# Designing a minibinder against TagF

This site on TagF, a type VI secretion system-associated protein from Rhodobacterales, poses a problem of mixed chemistry. Leucines and aromatic rings share the surface with acidic side chains and polar backbone groups, so a binder must cover greasy patches without stranding polar atoms.

Target sequence: MFGFYGKIPAHGDFIRFRADVSFVAKWDQFLQEGLGESREALNSKWGAAYQNAPIWRFVLDPDVCGKRAMTGILMPSQDRVGRRFPLTIFHSLPQATSPSLLDDEPLMTELENTALACLDAQIDKDELARRLDAVPFMQAADTGDANGHSYWLSTFYAGTARRDTRRFDGMPKPAQFVELLTPDRGR

Starting binder, 94 residues: MTAEEILRAGEELLEASGEPGADNNALADELLDVAEILIEKLEEEAPEYINMFYILYEKARQLREEGGEPSEIFTLIRVMLNMAREVFEELERQ

All structures and outcomes here are model predictions, untested by experiment. Each design is built on the running best and compared with it.

## Design 1

Problem: What does isoleucine do in place of binder Asn51, on helix 3?

Solution: Computed binding goes down. Isoleucine adds packing on target Pro54 and Arg185, but cannot reproduce asparagine's side-chain hydrogen bonds to the backbone of target Asn52 and Tyr157, a likely cause.

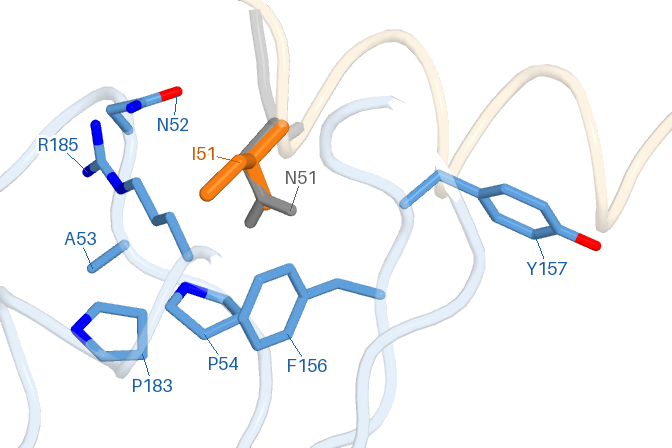
Isoleucine (orange) in place of binder Asn51 (gray), with target Asn52, Pro54 and Tyr157 in blue. Each close-up shows one of several predicted models, with close polar atoms joined by dashes; only those that persist from model to model count as bonds in the text.

## Design 2

Problem: How does phenylalanine fare in place of binder Met52, on helix 3?

Solution: Predicted affinity rises, making this the running best. Methionine only grazes the target, whereas the ring rests against target Met75, Pro76, Leu116 and Leu119, probably burying more nonpolar surface.

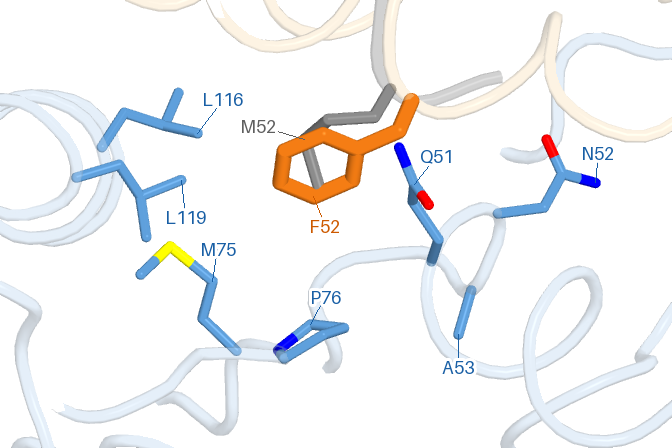
Phenylalanine in place of binder Met52, with target Met75, Pro76, Leu116 and Leu119.

## Design 3

Problem: What follows from methionine in place of binder Leu56 (helix 3), with leucine in place of Val79 and aspartate in place of Met83 (helix 4)?

Solution: Computed binding drops sharply, and no reliable complex emerges. Leu56 normally meets target Leu116, and Val79 meets target Leu119 and Asp120. Disturbed packing or the new charge could be responsible.

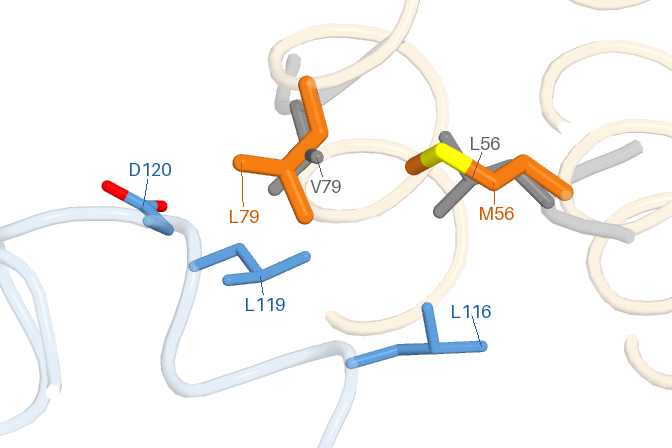
Leucine and methionine in place of binder Val79 and Leu56, with target Leu116, Leu119 and Asp120.

## Design 4

Problem: What about tyrosine in place of binder Phe52?

Solution: The modelled interaction gets much weaker. The ring leaves target Met75 and Leu119 for target Ala53, Pro54 and Ile55. Its hydroxyl probably suits these nonpolar surroundings poorly.

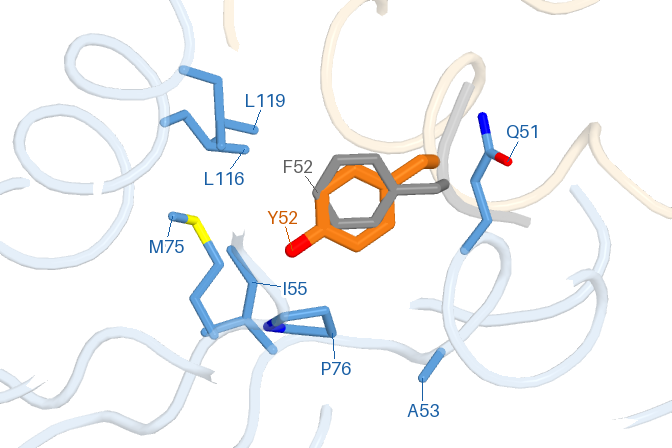
Tyrosine in place of binder Phe52, with target Ala53, Ile55, Met75 and Leu119.

## Design 5

Problem: How does proline behave in place of binder Asn51?

Solution: Predicted affinity falls steeply. Proline has neither a backbone NH nor a polar side chain. This position's hydrogen bonds to target Asn52 and Tyr157 vanish, as does binder Ile50's to target Asn52, plausibly explaining the greater cost than with isoleucine.

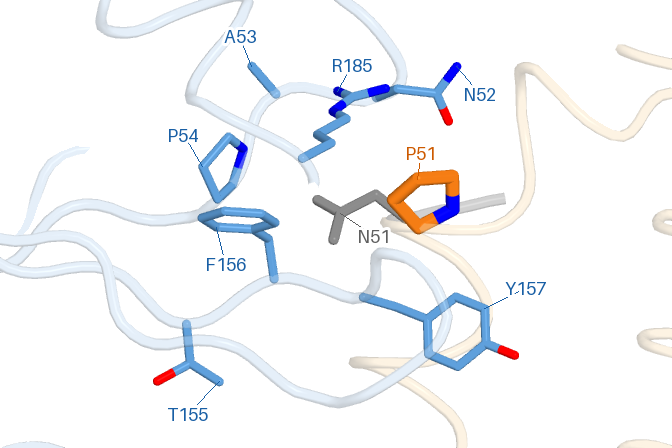
Proline in place of binder Asn51, with target Asn52, Tyr157 and Arg185.

## Design 6

Problem: What happens on binder helix 3 with valine in place of Ile50, leucine in place of Phe52 and phenylalanine in place of Leu56?

Solution: The trio is predicted to diminish binding greatly, and the binder cannot be placed reliably. Phe52 and Leu56 both ordinarily touch target Leu116, so reshaping them may spoil the fit, though no single substitution can be blamed.

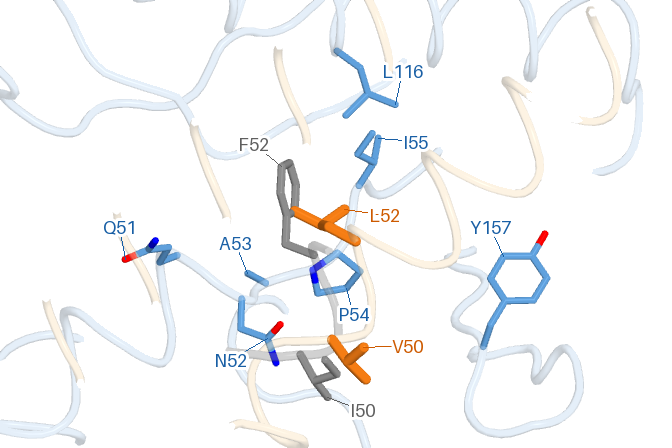
Leucine and valine in place of binder Phe52 and Ile50, with target Asn52 and Leu116.

## Design 7

Problem: What is the effect of phenylalanine in place of binder Tyr54, on helix 3?

Solution: The modelled interaction gets weaker. Both rings lie against target Tyr157, so the contacts do not reveal why the hydroxyl matters.

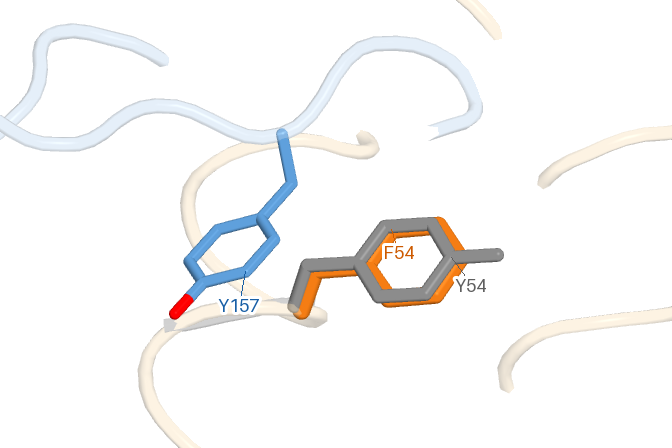
Phenylalanine in place of binder Tyr54, with target Tyr157.

## Design 8

Problem: How does the binder fare with phenylalanine in place of Asn51, tryptophan in place of Tyr54 and, on helix 4, isoleucine in place of Val87?

Solution: Computed binding goes down. Tryptophan keeps contact with target Tyr157, and position 87 still only brushes target Gln51. Phenylalanine forfeits asparagine's side-chain hydrogen bonds, a plausible contributor, though not isolated here.

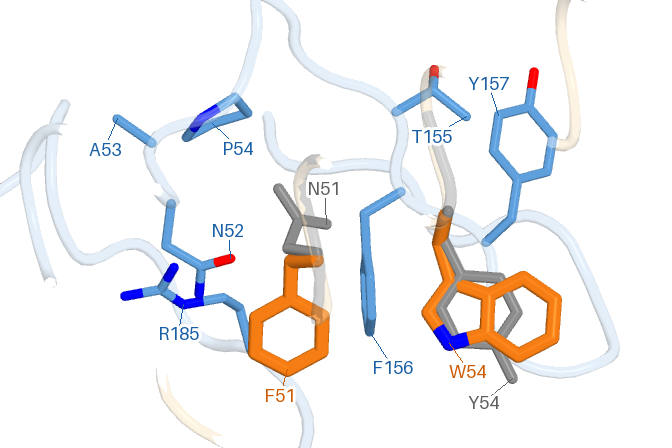
Phenylalanine and tryptophan in place of binder Asn51 and Tyr54, with target Asn52, Phe156 and Tyr157.

## Design 9

Problem: What does serine do in place of binder Arg78, on helix 4?

Solution: Predicted affinity plunges, leaving no dependable binding geometry. Arginine forms a salt bridge with target Asp120 that short, uncharged serine cannot, suggesting that this pair anchors the helix.

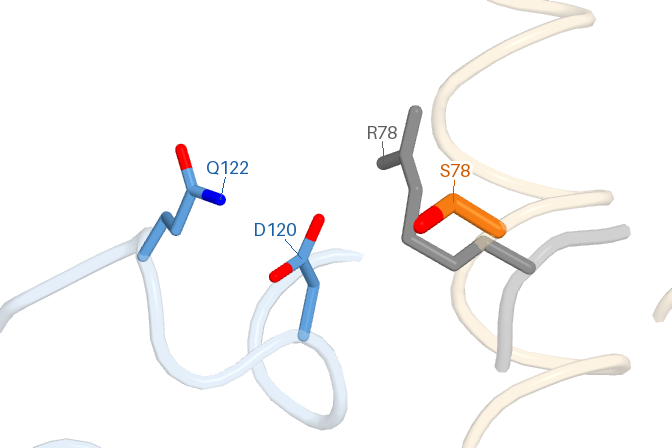
Serine in place of binder Arg78, with target Asp120 and Gln122.

## Design 10

Problem: What comes of threonine in place of binder Ile55, on helix 3?

Solution: The modelled interaction gets stronger, and this becomes the running best. Isoleucine packs against target Pro54, Leu116 and Tyr157, while smaller, more polar threonine only skims the last two. Binder Phe52 also loses target Met75, Pro76 and Leu116. These losses leave the gain unexplained.

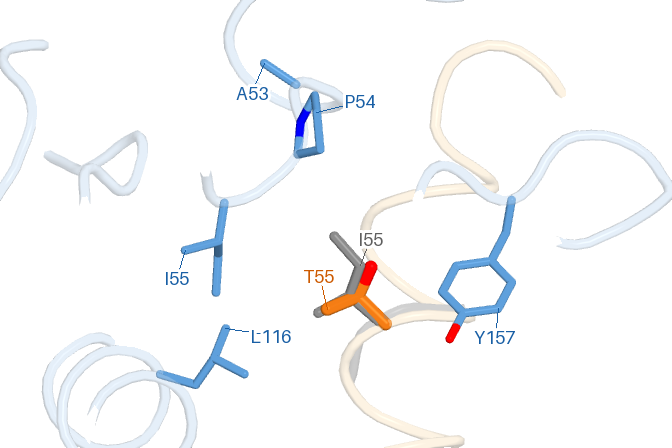
Threonine in place of binder Ile55, with target Pro54, Leu116 and Tyr157.

## Design 11

Problem: What about glutamine in place of Glu48, in the binder loop before helix 3?

Solution: Computed binding holds about steady, so the running best stands. Glutamine adds contact with target Ala48 and keeps the backbone hydrogen bond to target Asn52, which needs no side-chain charge.

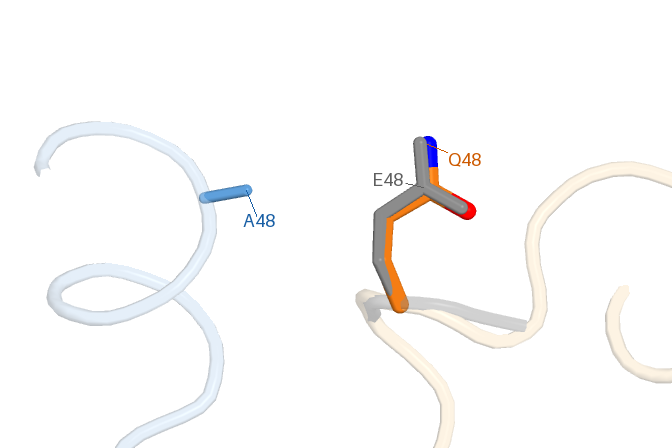
Glutamine in place of binder Glu48, with target Ala48.

## Design 12

Problem: How does valine alone fare in place of binder Ile50?

Solution: It is predicted to diminish binding. The backbone hydrogen bond to target Asn52 persists, and binder Phe52 even regains target Met75 and Leu116, so the contacts offer no explanation.

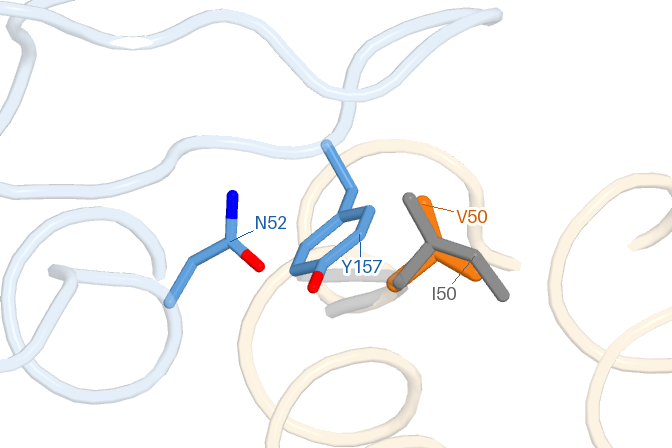
Valine in place of binder Ile50, with target Asn52 and Tyr157.

## Design 13

Problem: What follows from alanine in place of binder Ile37 (helix 2), glutamine in place of Glu48 and histidine in place of Lys59 (helix 3)?

Solution: Together they are predicted to boost binding, giving a new running best. Histidine trades lysine's salt bridge with target Glu112 for a hydrogen bond, and may ease repulsion from target Arg57. Binder Thr55 now meets target Leu116, and binder Leu63 meets target Asn113. Position 37 makes no lasting target contact and glutamine alone is neutral, but histidine's share remains unproven.

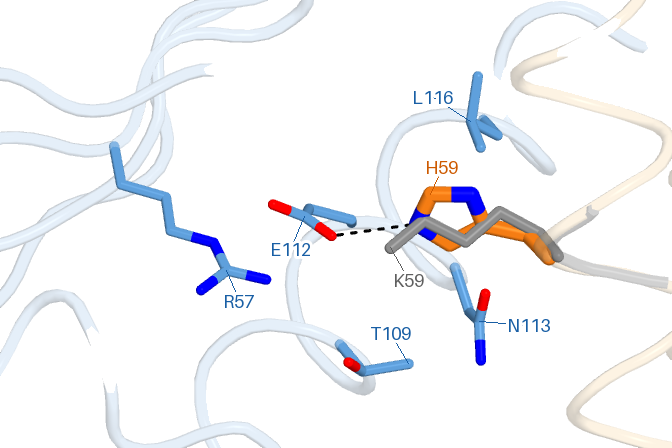
Histidine in place of binder Lys59, with target Arg57, Glu112 and Leu116.

## Design 14

Problem: What happens with threonine in place of binder Tyr49 (loop), leucine in place of Ile50 and isoleucine in place of Leu76 (helix 4)?

Solution: Predicted affinity falls. Position 49 loses its packing on target Ala48 and Gln51, and position 76 loses target Leu116, while leucine keeps the backbone bond to target Asn52. Either loss could contribute.

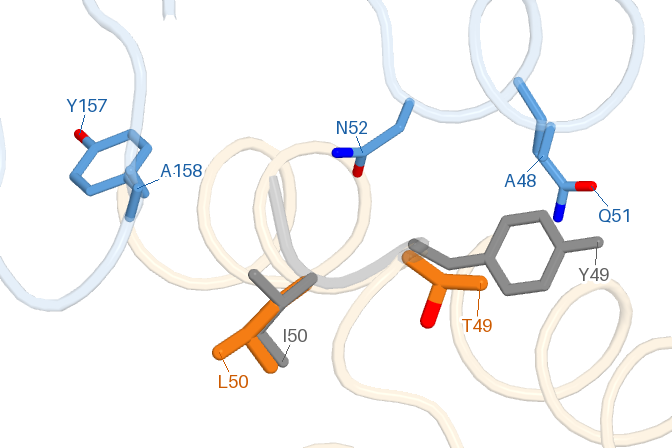
Threonine and leucine in place of binder Tyr49 and Ile50, with target Ala48, Gln51 and Asn52.

## Design 15

Problem: How does the binder fare with phenylalanine in place of Glu58 (helix 3), histidine in place of Arg78 and methionine in place of Val79?

Solution: Computed binding goes far down. Phenylalanine retains target Tyr157, and methionine retains target Leu119 and Asp120, but histidine loses the salt bridge to target Asp120. Design 9 makes that loss the likeliest cause, though the other substitutions may contribute.

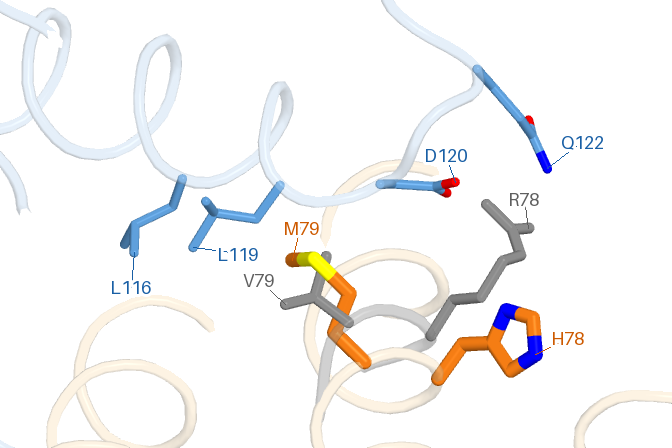
Methionine and histidine in place of binder Val79 and Arg78, with target Leu119 and Asp120.

## What the target wants

Design 13 is the overall best, with a confidently modelled interface and much stronger predicted binding than the start. It carries Ala37, Gln48, Phe52, Thr55 and His59.

Final sequence: MTAEEILRAGEELLEASGEPGADNNALADELLDVAEALIEKLEEEAPQYINFFYTLYEHARQLREEGGEPSEIFTLIRVMLNMAREVFEELERQ

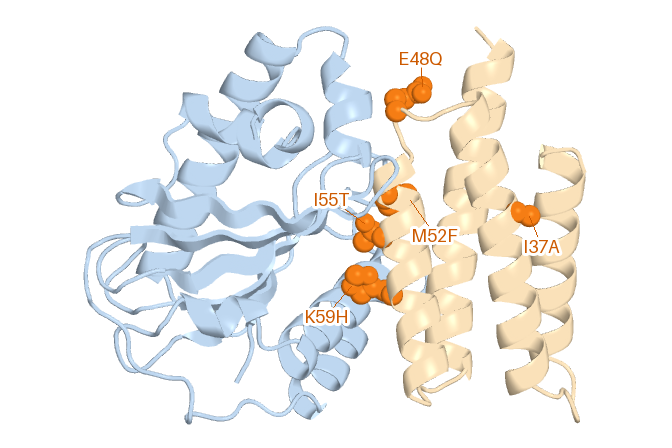
The final complex, with the target pale blue, the binder pale orange and substituted side chains as orange spheres.

The predictions favor two polar anchors on the binder: Asn51, hydrogen-bonded to the backbone of target Asn52 and Tyr157, and Arg78, paired with target Asp120. Binder Phe52, Leu56, Leu76 and Val79 supply nonpolar cover for target Leu116 and Leu119, and binder Tyr54 lies against target Tyr157. The models also prefer isoleucine at binder position 50 and small, polar threonine at 55. Binder Tyr49 and His59 have support only from combined substitutions.

They disfavor nonpolar residues or proline at binder position 51, a hydroxyl on the ring at 52, phenylalanine at 54, and side chains at 78 that give up the salt bridge.